The target was chorismate mutase, the enzyme that converts chorismate to prephenate on the way to phenylalanine and tyrosine. The binding site combined a largely helical surface, bearing both basic and hydrophobic side chains, with neighboring loops.

Target sequence: MNTKVRGIRGAISVEENTKEAIWKATRQLLLAMVQANQVSTDDIASIFFAITKDLNQAFPARAARQLGWHHVPLLDVQEAAAPDLPRIIRVMMHVNTSKSQDEIVHVYLGEAIKLRPDLAESKQ

Starting minibinder: NNSSSSGKRKRKTVSLDADFDLEELIPILAYKIEDFARKNGIKNVDVKKAKKIAKKKIKKAPKKDGKIIVDVEIKVN

Computed backbone of the complex, before any changes:
Amino acid sequence: MNTKVRGIRGAISVEENTKEAIWKATRQLLLAMVQANQVSTDDIASIFFAITKDLNQAFPARAARQLGWHHVPLLDVQEAAAPDLPRIIRVMMHVNTSKSQDEIVHVYLGEAIKLRPDLAESKQ
Amino acid sequence: NNSSSSGKRKRKTVSLDADFDLEELIPILAYKIEDFARKNGIKNVDVKKAKKIAKKKIKKAPKKDGKIIVDVEIKVN
Repeated sequence: MNTKVRGIRGAISVEENTKEAIWKATRQLLLAMVQANQVSTDDIASIFFAITKDLNQAFPARAARQLGWHHVPLLDVQEAAAPDLPRIIRVMMHVNTSKSQDEIVHVYLGEAIKLRPDLAESKQ
Repeated sequence: NNSSSSGKRKRKTVSLDADFDLEELIPILAYKIEDFARKNGIKNVDVKKAKKIAKKKIKKAPKKDGKIIVDVEIKVN
């Protein structure tokens, strides 16, 4: 009924620094995010991809085109230089949806499960 | 109810990249089936059923010019 803009967070680890591995991991993450939130590609306003420096063989955004998402606005950015987890692709997806913020399912795959808010509690 | 199966049917042709392996193609097509159903007013989409349909369709589909062409049909209440 009332559509709103919501952010969906995602992250996935990549097994090796190759374009094939980067794109395959990114496709898996994107599909998981849209399936978990029942998002139509027509309702995706933007996707931002943040990639760690040790993944430099491809732009993850290409994976969205490989899925046929030709009209979705995409932007690749460099991940902040914090020495946290190696070979991570993080995604921020903005969607038009009627879901409330607590109904949004954020998706963490592979080693990136360590980045979940409930698992990444501050030790400080 | 068996009598409700006479509802309207909607069809869509989906083109898939034949370079992806079967393990990856199934979830891609399943998502497209789910999305097609939701766009036609089906609120409680059966994810397991979508995967089954996707698997059957991909195994039978012809490959031509690097593409797999699949026809998808759903019933709208």

None of the binders was made or assayed, so all structures and outcomes are computed predictions.

The 77-residue binder met the target mainly through its first helix, where Ile28 lay against target Leu31 and Leu67, and Tyr31 reached toward target Val39 and Thr41. Each design was built from, and compared with, the best so far, called the working design.

## D35N and K39F

In the binder's first helix, Asp35 hydrogen-bonded to target Ser40, and Lys39 formed a salt bridge with target Asp42. With both swapped, the design ranked lower. Asn35 bonded to target Ser40 and Thr41, but Phe39 found no lasting partner, so the lost charge pair may have outweighed the added bond.

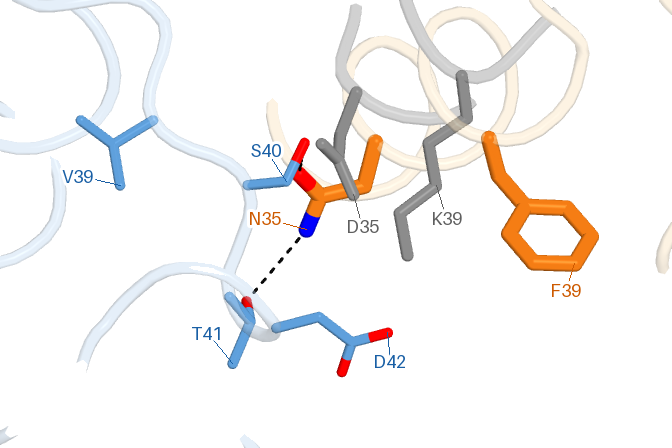
D35N and K39F beside target Ser40, Thr41 and Asp42, with old side chains gray, new ones orange and target residues blue. In every panel, a dashed line is a polar contact in that particular model; the text goes by what most predictions agree on, which may be fewer bonds.

## E34D and D35Q

Binder Glu34 only grazed target Gln35, while Asp35 engaged target Ser40. The double swap scored below the working design. Asp34 made no stable contact, and Gln35 of the binder added bonds to the target's Val39 and Thr41 backbone. Binder Lys39, however, lost its salt bridge, a possible cost.

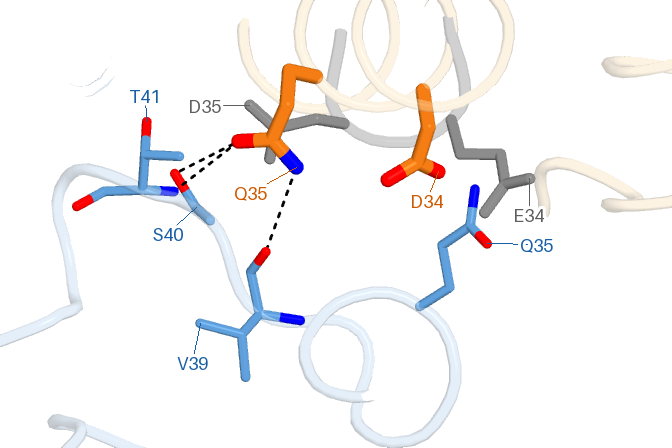
E34D and D35Q near target Gln35, Val39, Ser40 and Thr41.

## E34L

Leucine alone replaced binder Glu34, at the fringe of target Gln35. The swap was computed to be unfavorable. Leu34 had no consistent contact, suggesting that hydrophobicity was of little use without a surface in reach.

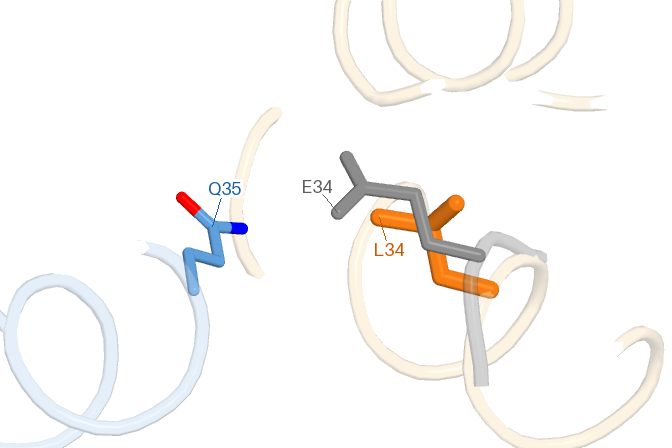
E34L near target Gln35.

## F20S and K39S

Binder Phe20, in the loop before the helix, rested against target Arg27 and Gln66, while Lys39 paired with target Asp42. The design was predicted to bind worse. Neither serine held on to the target, and both were probably too short to replace the lost contacts.

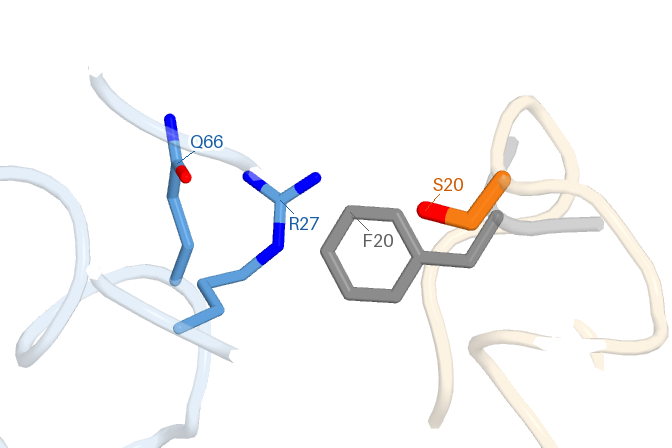
F20S beside target Arg27 and Gln66.

## F20Y and E24D

These swaps altered two binder residues touching target Arg27: Phe20, which leaned on it, and helical Glu24, its salt-bridge partner. The design ranked far lower. The binder adopted a different pose, with Tyr20 against target Leu31 and Leu67 and bonded to Trp69, although Asp24 still paired with Arg27. The rearrangement could not be assigned to either swap.

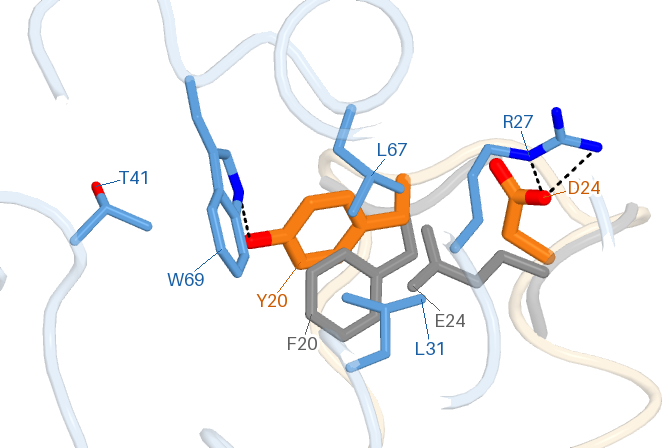
F20Y and E24D with target Arg27, Leu31, Leu67 and Trp69, the earlier binder overlaid on the variant's pose.

## E34F

Phenylalanine replaced binder Glu34, which had scarcely reached target Gln35. The design scored far above its parent and became the working design. Phe34 lay against target Gln38 and Val39, its broad ring apparently covering loop surface that leucine had missed. Nearby contacts shifted too: binder Tyr31 met target Trp69, and Asp35 bonded to the target's Thr41 backbone.

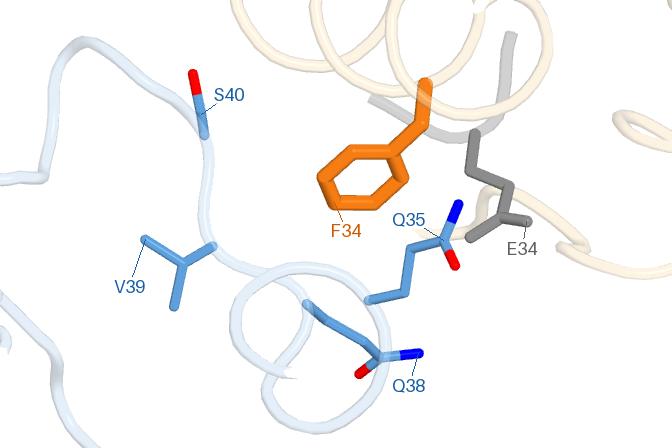
E34F beside target Gln35, Gln38, Val39 and Ser40.

## K32N and F34I

Within the binder's helix, Lys32 bonded to the backbone of target Leu67, and Phe34 covered target Gln38 and Val39. This pair of swaps was computed to be strongly unfavorable. Asn32 preserved the backbone bond, but Ile34 lost the loop, and binder Ile28 parted from target Leu31. Removal of the ring seemed the likelier cause.

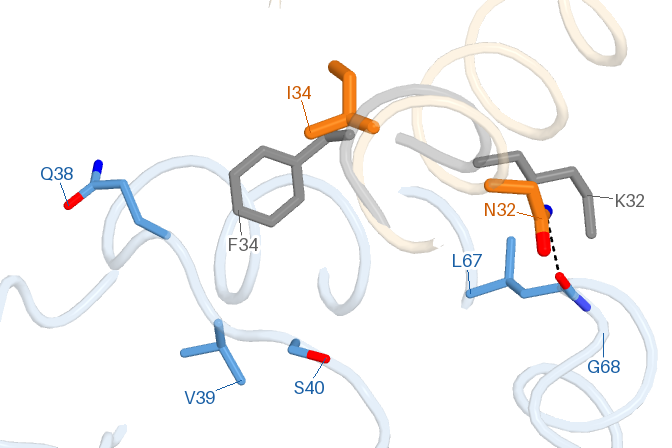
K32N and F34I near target Gln38, Val39 and Leu67.

## E24D and F34I

Here the swaps affected binder Glu24, paired with target Arg27, and Phe34, seated on the target's Gln38–Val39 loop. The design was predicted to bind much worse. Asp24 bridged to target Lys24 and Arg27 but approached the like-charged target Glu20, while Ile34 merely brushed target Gln35. Charge repulsion and lost ring packing may both have contributed.

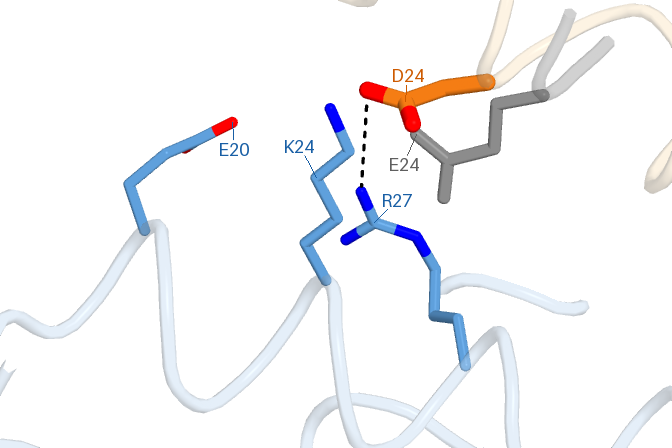
E24D among target Glu20, Lys24 and Arg27.

## F20Y and A30R

Binder Phe20 lay against target Arg27, whereas helical Ala30 had no regular partner. The design ranked higher and became the working design, carrying both swaps forward. Tyr20 kept the packing and added a hydrogen bond to Arg27, while Arg30 just reached target Gln35. The new hydroxyl offered a plausible explanation, but it was not isolated, and tyrosine had fared poorly alongside E24D.

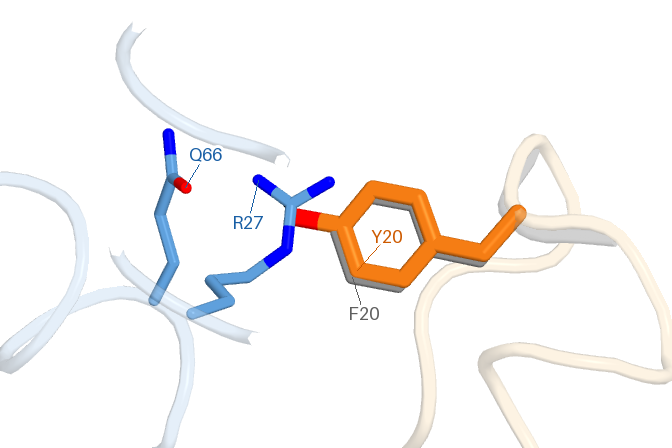
F20Y beside target Arg27 and Gln66.

## Y20L and Y31Q

Binder Tyr20 engaged target Arg27. Tyr31 nestled among target Leu31, Val34, Thr41 and Trp69, bonding to the Val39 and Thr41 backbone. Swapping both gave a design that scored below the working one. Leu20 hardly reached Arg27, and Gln31 lost target Thr41 and Trp69. Each tyrosine had probably helped by combining a flat surface with a polar tip.

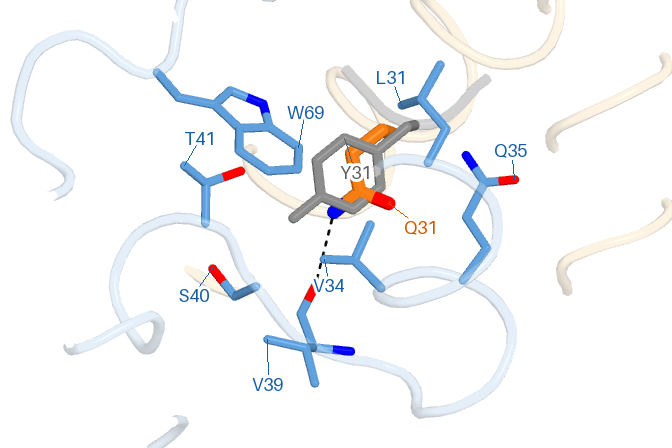
Y31Q among target Leu31, Val34, Val39, Thr41 and Trp69.

## D35Y

Binder Asp35 hydrogen-bonded to target Ser40 and Thr41, including the latter's backbone. Its replacement with tyrosine ranked far lower. Tyr35 turned to target Asp42, and binder Lys39 lost its bond to Thr41 and its packing on Asp42. The bulky ring apparently disrupted a network suited to a small carboxylate.

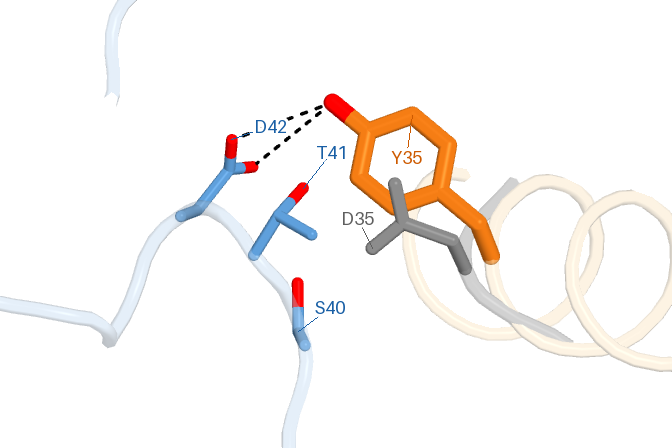
D35Y beside target Ser40, Thr41 and Asp42.

## R38L

Binder Arg38, late in the helix, donated a hydrogen bond to the backbone of target Gln38. The leucine variant was predicted to bind worse. Leu38 settled against target Ser40, a contact that presumably could not repay the lost bond.

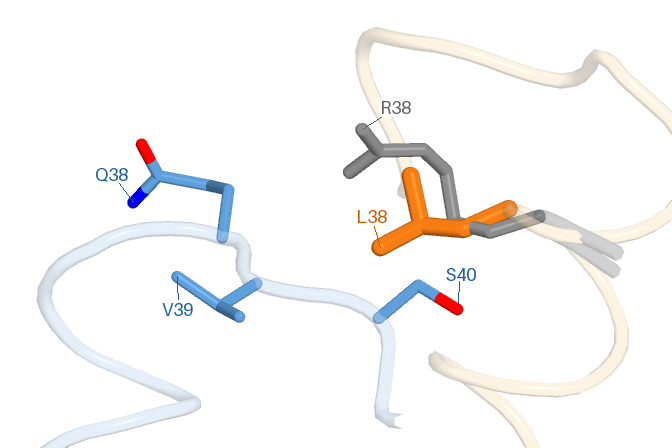
R38L near target Gln38, Val39 and Ser40.

## E24N and R38E

These swaps neutralized binder Glu24, the partner of target Arg27, and reversed the charge of Arg38, which bonded to the target's Gln38 backbone. The design scored far below the working design. Its placement was too uncertain to read contacts from, although asparagine cannot form a salt bridge and glutamate cannot donate arginine's hydrogen bond.

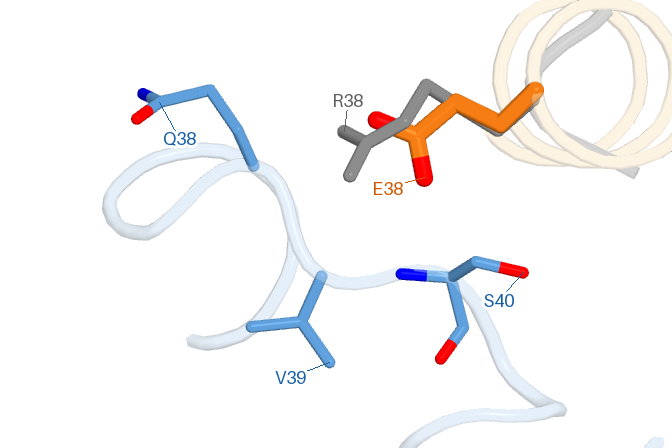
R38E near target Gln38, Val39 and Ser40, with the variant overlaid on the earlier design's pose.

## Y20R and D35S

Binder Tyr20 contacted target Arg27, and Asp35 held target Ser40 and Thr41. The combination was computed to be highly unfavorable. No reliable pose emerged, so repulsion between the two arginines and a weakened loop network remained conjectures.

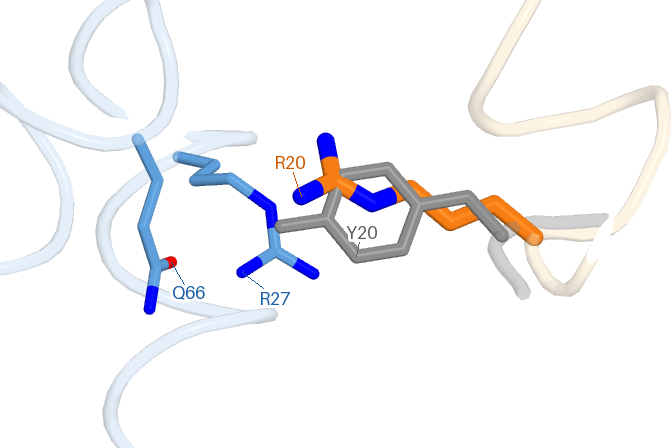
Y20R near target Arg27 and Gln66.

## R30N and F34A

Binder Arg30 skimmed target Gln35, and Phe34 rested on target Gln38 and Val39. The resulting design ranked much lower. Both new residues only grazed Gln35 of the target, and binder Arg38 lost its backbone bond. Since little changed at position 30, the missing ring was the more likely cause.

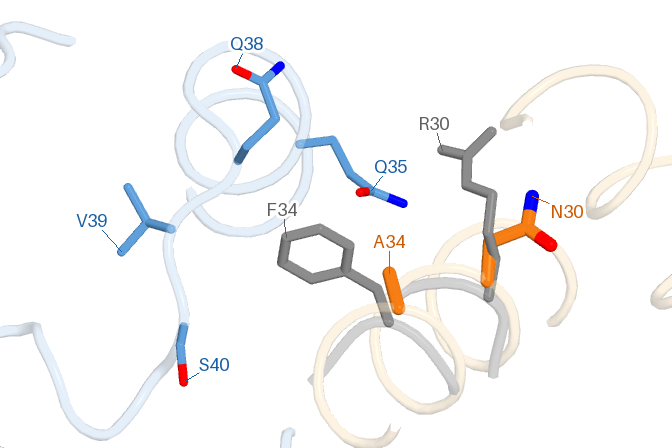
R30N and F34A near target Gln35, Gln38 and Val39.

## E24S

Serine alone replaced binder Glu24, the salt-bridge partner of target Arg27. The design scored below the working design. Ser24 made only marginal contact with target Lys24, consistent with a need for both reach and negative charge here.

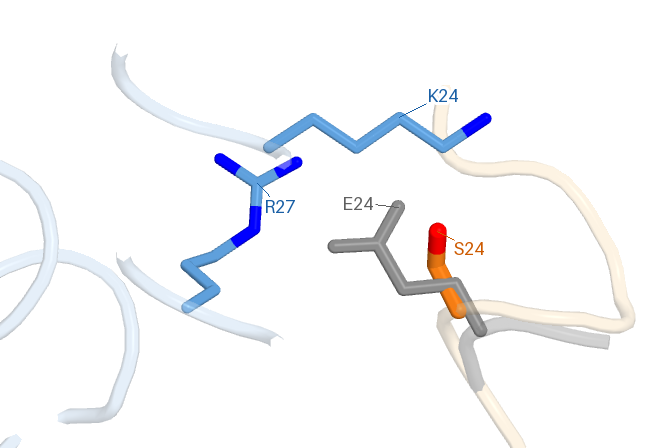
E24S near target Lys24 and Arg27.

## What the target favored

The best design combined F20Y, A30R and E34F. It ranked far above the start, and its interface was predicted with confidence.

Final sequence: NNSSSSGKRKRKTVSLDADYDLEELIPILRYKIFDFARKNGIKNVDVKKAKKIAKKKIKKAPKKDGKIIVDVEIKVN

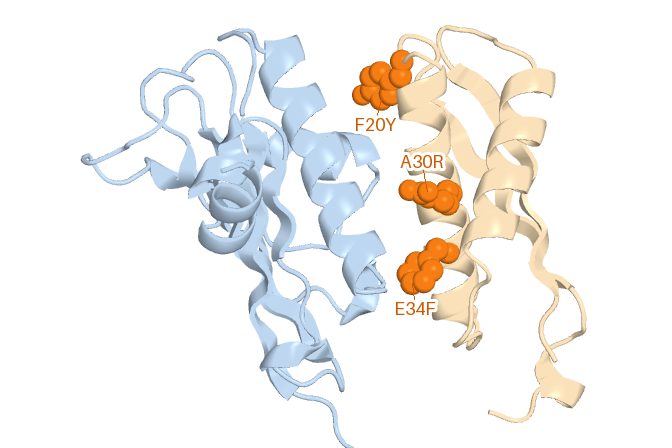
The whole final complex, with the target pale blue, the binder pale orange and side chains that differ from the start as orange spheres.

The predictions favored an aromatic ring at binder position 34, over target Gln38 and Val39, the largest gain traced to a single swap. Beside it, they favored Tyr31 for combined packing and backbone bonding, and a compact Asp35 against target Ser40 and Thr41. Binder Ile28, never varied, supplied hydrophobic contact with target Leu31 and Leu67.

Polar partners flanked this center. The preferred binder met target Arg27 with Glu24 and Tyr20, the target's Gln38 backbone with Arg38, and target Asp42 with Lys39. Support for Tyr20, Tyr31 and Lys39 came only from paired swaps, and the role of Arg30 remained unresolved.

The predictions argued against small or aliphatic residues at binder position 34, a bulky ring at 35, a shortened or neutral side chain at 24, and removal of the hydrogen-bond donor at 38.